Target, a bacterial DUF2442 domain-containing protein: MSTSTHEAVALDVRIDEEIHVRLLDGRTVSAPLSWFPRLAAATPAQRADWRLIGRGEGIHWPQLDEDLSVAGLLAGR

Starting minibinder: MSEDEEAAVLYLSAFINEGIGSPEEILDAMNRAFGEDYYTEKDVEIMERLLEEWRERLLKKYGRRLSLEEMAEILEEFHREFKKLAKAQ

This is the structural model for those sequences.
């Protein structure tokens, strides 16, 4: 096991009843949408308006001022 | 703002607003963002104290979560205070 050879950074995100973040290392990490109330209440257009920050260490939704860290998802938050 | 600074803001925001993350994680992100090498156990202890103090102060001052933009505005001041404490050791 070596975290230095597999980067746990986001490539993209999709949202249904959950948030599904696809990582560069091949994993998809999912979390309940309820963890992100502003995202849960958002329109489809607002949810689609995201960008990677920190080279994929996080995802930011500018219209919602919501952010998500990959480290946080992996830690269970 | 650089991508390394964005990561530092992300981690600082998670801790200040949500109490998520660790002093080690945030210290590493700040070291990367500002080209520093504060990696001793004492550096981590200073970061932990500073994070707890700033979380309490900022949440009281704002009465709400801080936006990512607001967090970005305070990053350099937070870093300067950390360095001041770390160098005083």
């Amino acid at each position: 096991m070596s975290t230095s050879t597999h980067e746990a950074v986001a490539l993209d995100v999709r949202i249904d009843e959950e948030i599904h973040v696809r990582l560069l290392d091949g994993r998809t990490v999912s979390a309940p949408l309820s963890w992100f109330p502003r995202l849960a209440a958002a329109t489809p257009a607002q949810r689609a308006d995201w960008r990677l920050i920190g080279r994929g260490e996080g995802i930011h939704w500018p219209q919602l001022d919501e952010d998500l860290s990959v480290a946080g998802l992996l830690a269970g938050r | 703002m650089s991508e390394d600074e964005e990561a530092a803001v992300l981690y600082l925001s998670a801790f200040i607003n949500e109490g998520i993350g660790s002093p080690e994680e945030i210290l590493d992100a700040m070291n990367r963002a500002f080209g520093e090498d504060y990696y001793t156990e004492k550096d981590v202890e200073i970061m932990e104290r500073l994070l707890e103090e700033w979380r309490e102060r900022l949440l009281k001052k704002y009465g709400r979560r801080l936006s990512l933009e607001e967090m970005a505005e305070i990053l350099e001041e937070f870093h300067r205070e950390f360095k001041k404490l770390a160098k005083a050791q």

All structures and binding outcomes here are computed, and none has been tested by experiment.

## Variant 1: E25M and R32W

The E25M/R32W variant shows greatly reduced predicted binding relative to the starting design, which is the initial template. In the binder's second helix, Glu25 grazes target Ala71 and Arg32 forms a salt bridge with target Glu57. The variant has no reliable docked model. Tryptophan cannot supply the charge for that bridge, a plausible cause, though methionine may also contribute.

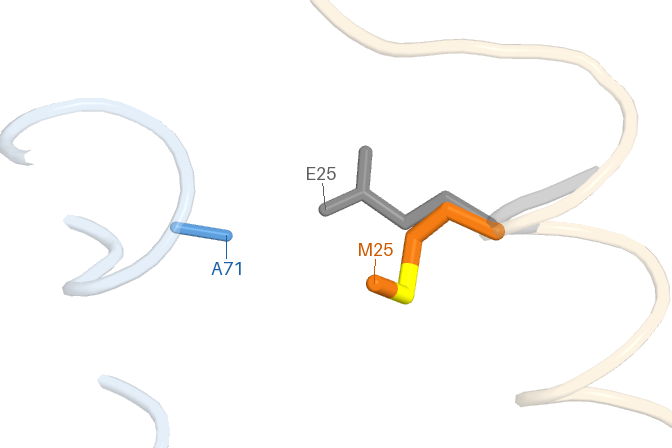
E25M near target Ala71, overlaid on the template's pose, with the old side chain gray, the new one orange and target residues blue. These views use one predicted model apiece and draw its polar contacts as dashes; the text counts only contacts that most of the models share.

## Variant 2: L10Y and L68M

Predicted binding under L10Y and L68M is severely impaired. Leu10, in the binder's first helix, nestles against target Ile53, Glu57, Gly58 and Ser69. Binder Leu68, in the fourth helix, rests on target His60 and makes a backbone hydrogen bond to target Asp65. No dependable pose emerges. Methionine is a mild substitution, so the tyrosine ring is the likelier problem.

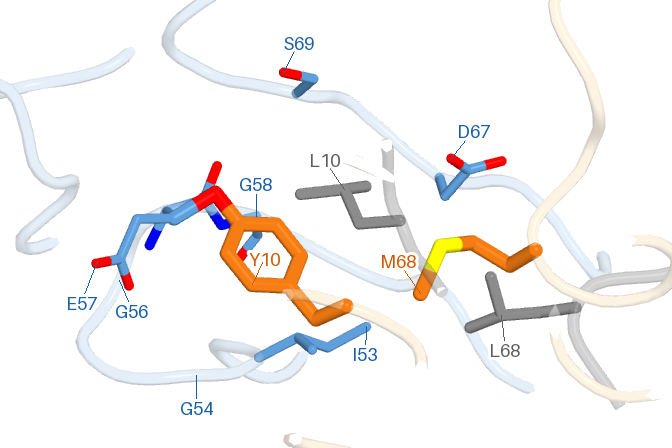
L10Y and L68M, with target residues including Ile53, Glu57, Gly58 and Ser69.

## Variant 3: D4E and E6D

Following D4E and E6D, the target is expected to be bound far more weakly than by the template. In the first helix, binder Asp4 only brushes target Arg55, whereas binder Glu6 pairs with target Arg51, lies against Ile53 and hydrogen-bonds to the Gly54 backbone. The variant's placement is uncertain. Both charges are preserved, so the shorter reach of Asp6 may be what matters.

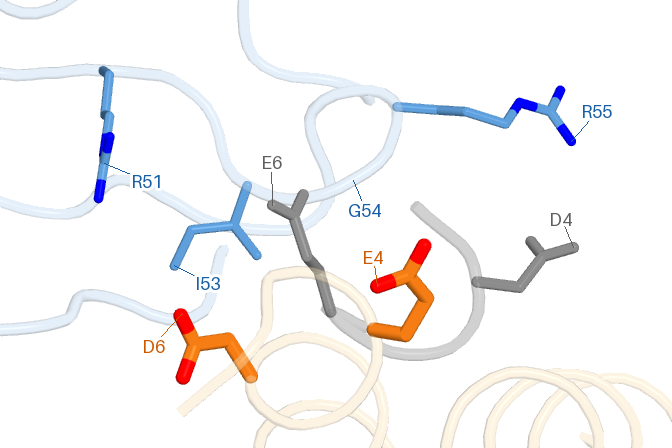
E6D and D4E, with target Arg51, Ile53, Gly54 and Arg55.

## Variant 4: I20V and E25Y

For the I20V/E25Y variant, predicted affinity relative to the template rises. Shortening binder loop residue Ile20 to valine lightens its contact with target Arg77. Meanwhile, Tyr25 packs against target Ala71, which the glutamate hardly reached. An aromatic face suits alanine's small nonpolar side chain and may explain the gain, although neither mutation is tested alone. Both enter the template.

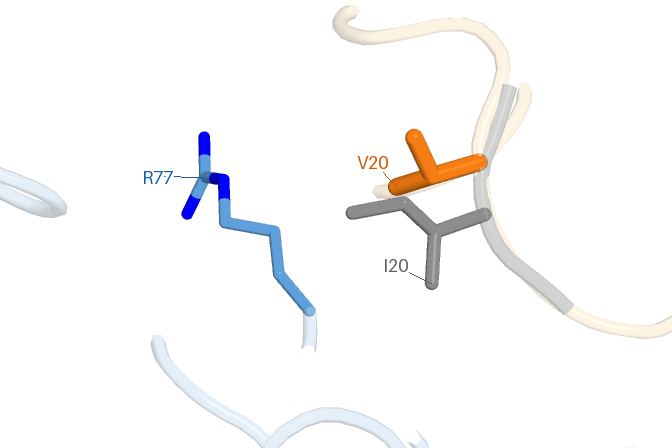
I20V beside target Arg77.

## Variant 5: L10F and D28E

In the presence of L10F and D28E, modelled binding appears sharply diminished. Binder Leu10 now also contacts target Asp67, while Asp28, in the second helix, has no consistent partner. The variant cannot be docked with confidence. Phenylalanine is as hydrophobic as leucine, which points to shape as a possible limit at position 10.

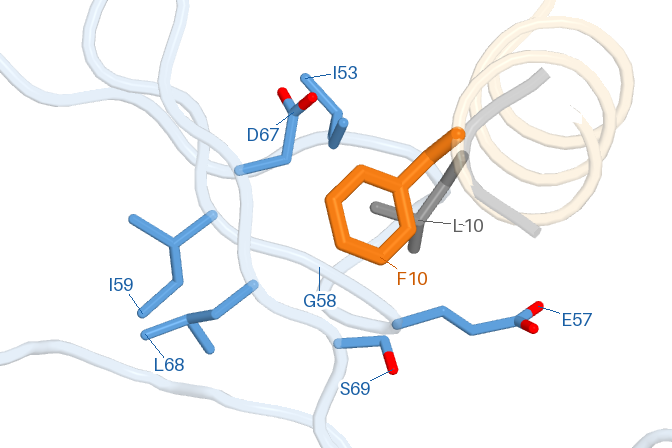
L10F overlaid on the template's pose, with target residues including Ile53, Glu57, Gly58 and Asp67.

## Variant 6: D28R and L68T

In the D28R/L68T variant, the computed association with the target is much weaker than in the template. Binder Asp28 has no stable contact to lose, but Leu68 engages target His60 and Asp65. No trustworthy pose remains. Threonine may be too short to cover His60, and the charge reversal at position 28 could also play a part.

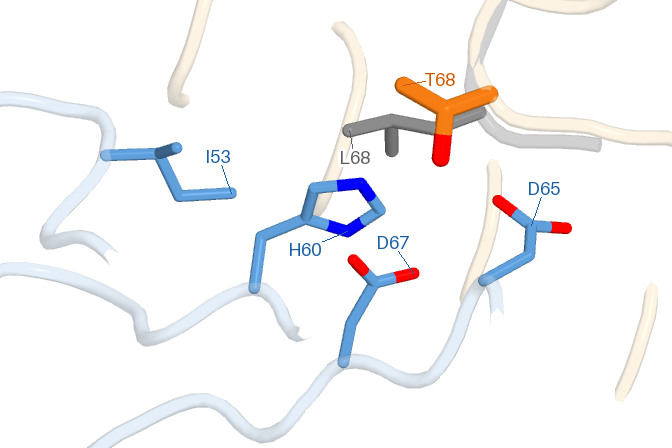
L68T overlaid on the template's pose, with target Ile53, His60, Asp65 and Asp67.

## Variant 7: D28Y and R32H

The D28Y/R32H variant shows a large drop in predicted binding. The mutations sit one turn apart in the binder's second helix, and only Arg32 has a steady partner, target Glu57. The binding mode is unresolved. Histidine is shorter than arginine and mostly neutral, so it probably cannot maintain the salt bridge.

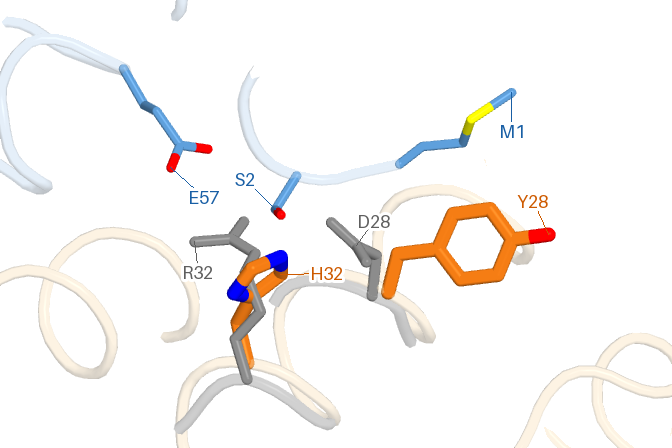
R32H and D28Y overlaid on the template's pose, with target Met1, Ser2 and Glu57.

## Variant 8: R32K and L68P

Predicted binding under R32K and L68P is heavily impaired. The template's links from binder Arg32 to target Glu57, and from binder Leu68 to target His60 and Asp65, give way to an unreliable model. Lysine keeps the positive charge, but proline lacks an amide hydrogen and may disrupt the backbone hydrogen bond or the helix. Lysine might therefore be tolerated on its own.

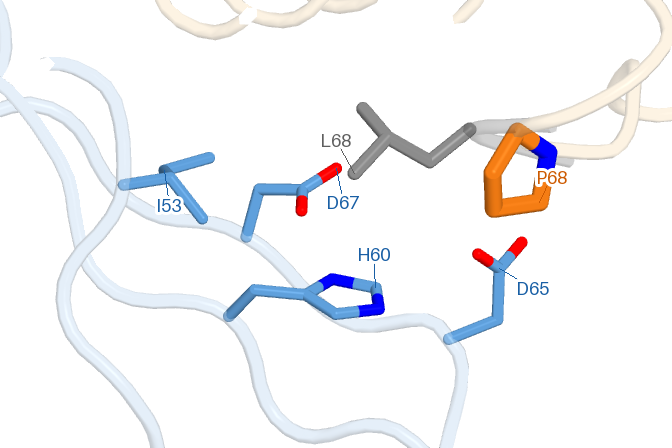
L68P overlaid on the template's pose, with target Ile53, His60, Asp65 and Asp67.

## Variant 9: E3A and Y11F

Following E3A and Y11F, the target is expected to be bound less well than by the template. In the binder's first helix, Ala3 still lies against target Gly54 and Arg55 but loses glutamate's salt bridge to Arg55. Phe11 lacks the hydroxyl that hydrogen-bonds to target Glu57 and packs on Ser69 instead. Binder Leu10 also loses contact with target Gly58. The remaining packing apparently cannot replace the two polar interactions.

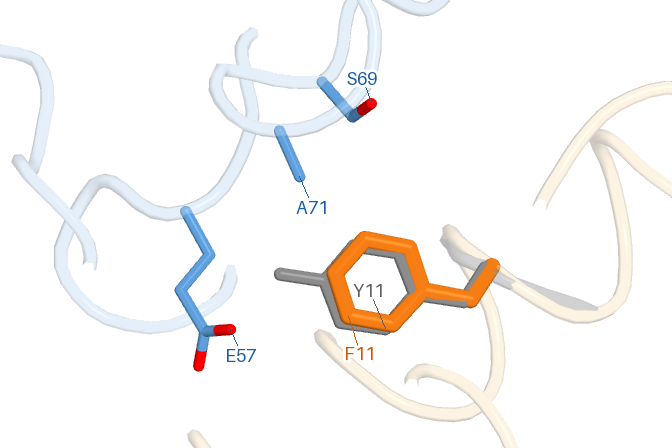
Y11F with target Glu57, Ser69 and Ala71.

## Variant 10: L10H and E18Q

For the L10H/E18Q variant, predicted affinity falls far below that of the template. Binder Glu18, in the first helix, makes no lasting contact, whereas Leu10 touches target residues from both the Ile53 and Asp67 strands. No convincing pose is found. Histidine's polar, rigid ring is probably a poor replacement for leucine here.

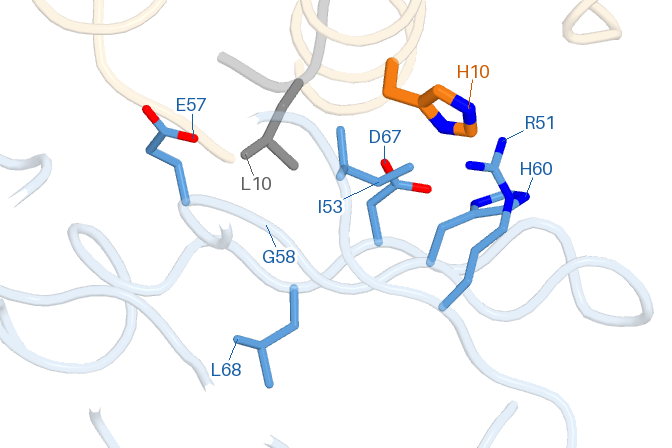
L10H with target residues including Ile53, Glu57, Gly58 and Asp67.

## Variant 11: S13R and L68R

In the presence of S13R and L68R, modelled binding appears enhanced. Ser13, in the binder's first helix, only skims target Asp67. Arg13 forms salt bridges with both Asp65 and Asp67 and hydrogen-bonds to the Asp65 backbone. Binder Arg68 retains leucine's contact with target His60 and its backbone bond to Asp65. The new contacts suggest that Arg13 drives the gain, though added positive charge at either site could suit this acidic strand. Both mutations join the template.

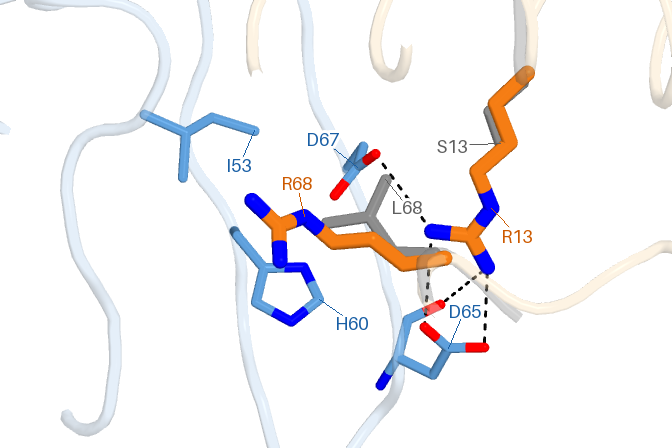
L68R and S13R, with target Ile53, His60, Asp65 and Asp67.

## Variant 12: L10H and S67G

In the L10H/S67G variant, the computed interaction is much weaker than in the template. Binder Leu10 is tightly surrounded by the target, while loop residue Ser67 has only a glancing contact with target Asp65. The model gives no secure placement. Glycine may loosen the loop, but a second large loss with His10, under a different partner mutation, implicates the histidine.

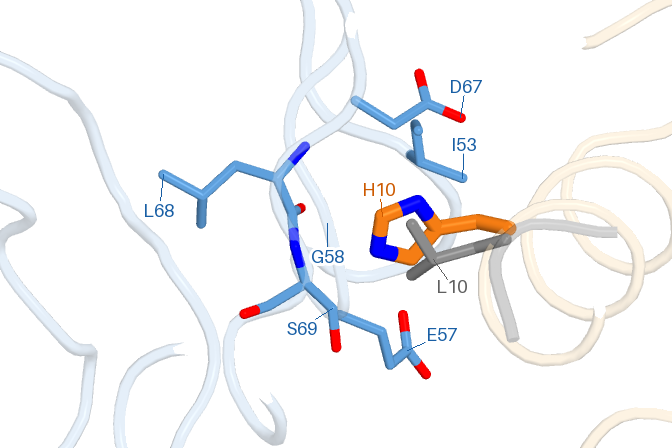
L10H with target residues including Ile53, Glu57, Gly58 and Ser69.

## Variant 13: A7G and Y11Q

The A7G/Y11Q variant shows reduced predicted binding. Binder Gly7, like alanine, makes only faint contact with target Gly54 and Glu57. Gln11 hydrogen-bonds to target Ser69, giving up tyrosine's packing and hydrogen bond with Glu57. Binder Arg13 gains packing against target Asp67, but this does not compensate. As with Phe11, trading Glu57 for Ser69 accompanies a decline, and glycine may also destabilize the first helix.

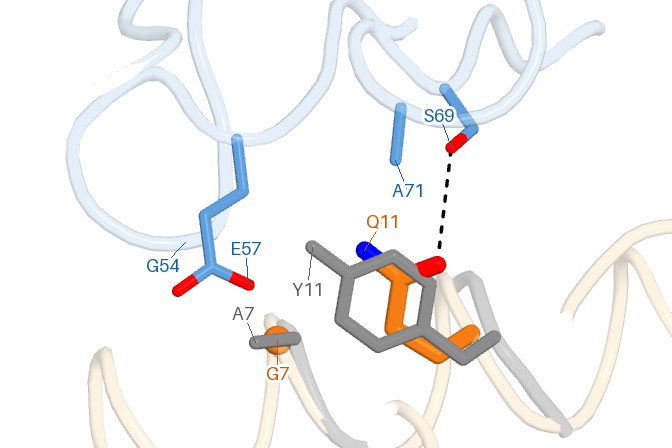
Y11Q and A7G, with target Gly54, Glu57, Ser69 and Ala71.

## Variant 14: A7I and L10F

Predicted binding under A7I and L10F is strongly impaired. Binder Ile7 presses more closely on target Gly54, and Phe10 keeps all of leucine's partners. Elsewhere, however, binder Tyr11 and Arg32 lose their polar bonds to target Glu57, and binder Tyr25 leaves target Ala71. The extra bulk may shift the binder enough to break these contacts.

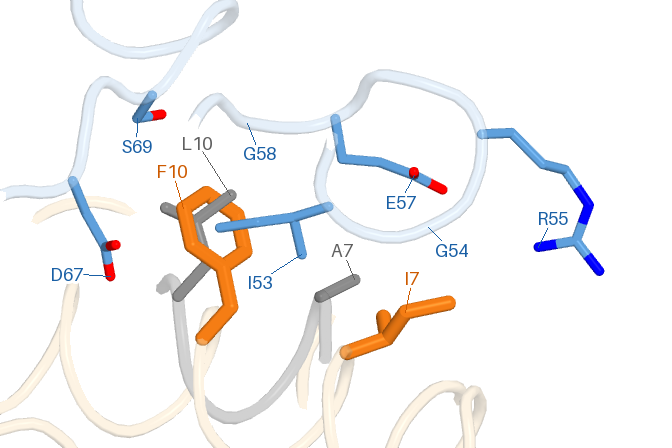
L10F and A7I, with target residues including Ile53, Gly54, Glu57 and Asp67.

## Variant 15: L10R and R68S

Following L10R and R68S, the target is expected to be bound far less well than by the template. Binder Leu10's packing around target Ile53 and Gly58 and binder Arg68's contacts with target His60 and Asp65 are both at stake, and no credible pose results. Arginine may be too long and polar for position 10 despite the acids nearby, while serine may be too small to cover His60.

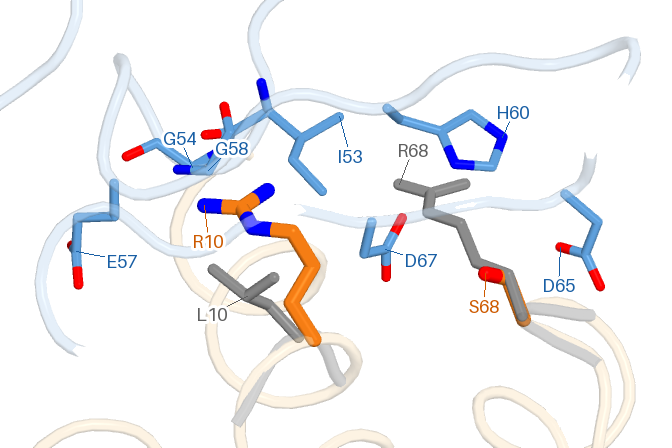
L10R and R68S overlaid on the template's pose, with target residues including Ile53, Gly58, His60 and Asp65.

## Variant 16: E6R and R32E

For the E6R/R32E variant, predicted affinity drops steeply relative to the template. There, binder Glu6 contacts target Ile53 and the Gly54 backbone, and binder Arg32 rests on target His6 while pairing with Glu57. The variant's docking is indeterminate. Either reversal could be repulsive, with Glu32 facing target Glu57 and Arg6 lying near target Arg51.

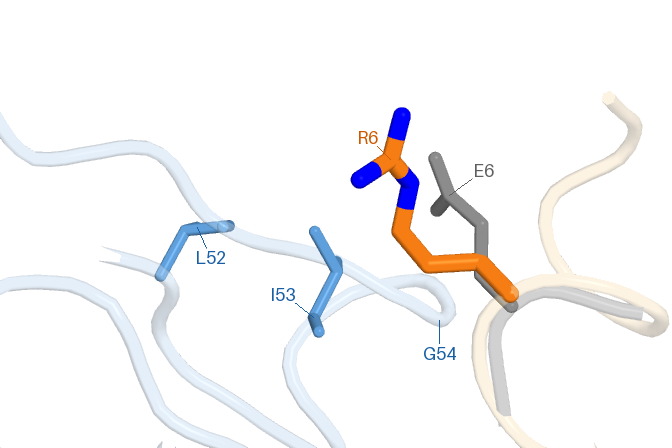
E6R overlaid on the template's pose, with target Leu52, Ile53 and Gly54.

## Best design and target preferences

The best design is variant 11, carrying S13R, I20V, E25Y and L68R. Its predicted binding is far better than that of the starting design, and its interface is modelled with confidence.

Final sequence: MSEDEEAAVLYLRAFINEGVGSPEYILDAMNRAFGEDYYTEKDVEIMERLLEEWRERLLKKYGRRLSREEMAEILEEFHREFKKLAKAQ

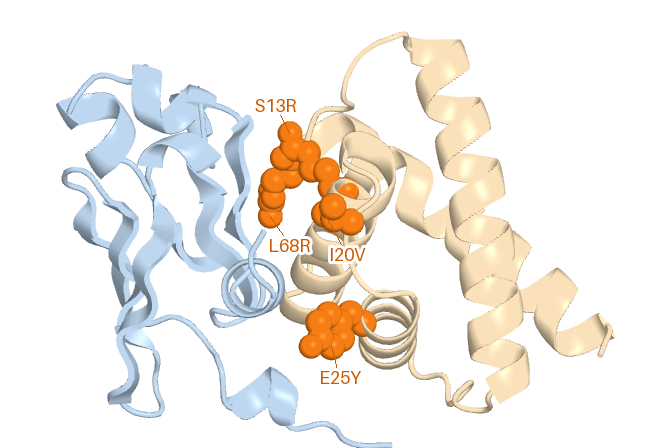
The final complex, with the target pale blue, the binder pale orange and side chains that differ from the start as orange spheres.

Because mutations come in pairs, single-position preferences are inferences. The predictions favor a compact aliphatic residue at binder position 10, against target Ile53 and Gly58. Every variant that replaces this leucine with a ring or arginine fares far worse.

Around it, they favor complementary polar groups. Binder Arg13 serves target Asp65 and Asp67, binder Tyr11 and Arg32 engage target Glu57, and binder Glu3 and Glu6 meet target Arg55 and the Gly54 backbone, respectively. Binder Arg65, never varied, also pairs with target Asp65, despite lying near the like charge of target Arg38.

At binder position 68, leucine and arginine both cover target His60 while preserving the backbone bond to Asp65. Binder Tyr25 packs on target Ala71, and binder Val20 rests against target Arg77 in the final model. The predictions argue against added bulk at binder positions 7 and 10 together, short side chains or proline at 68, charge reversals at 6 and 32, and mutations that give up the bonds to target Glu57.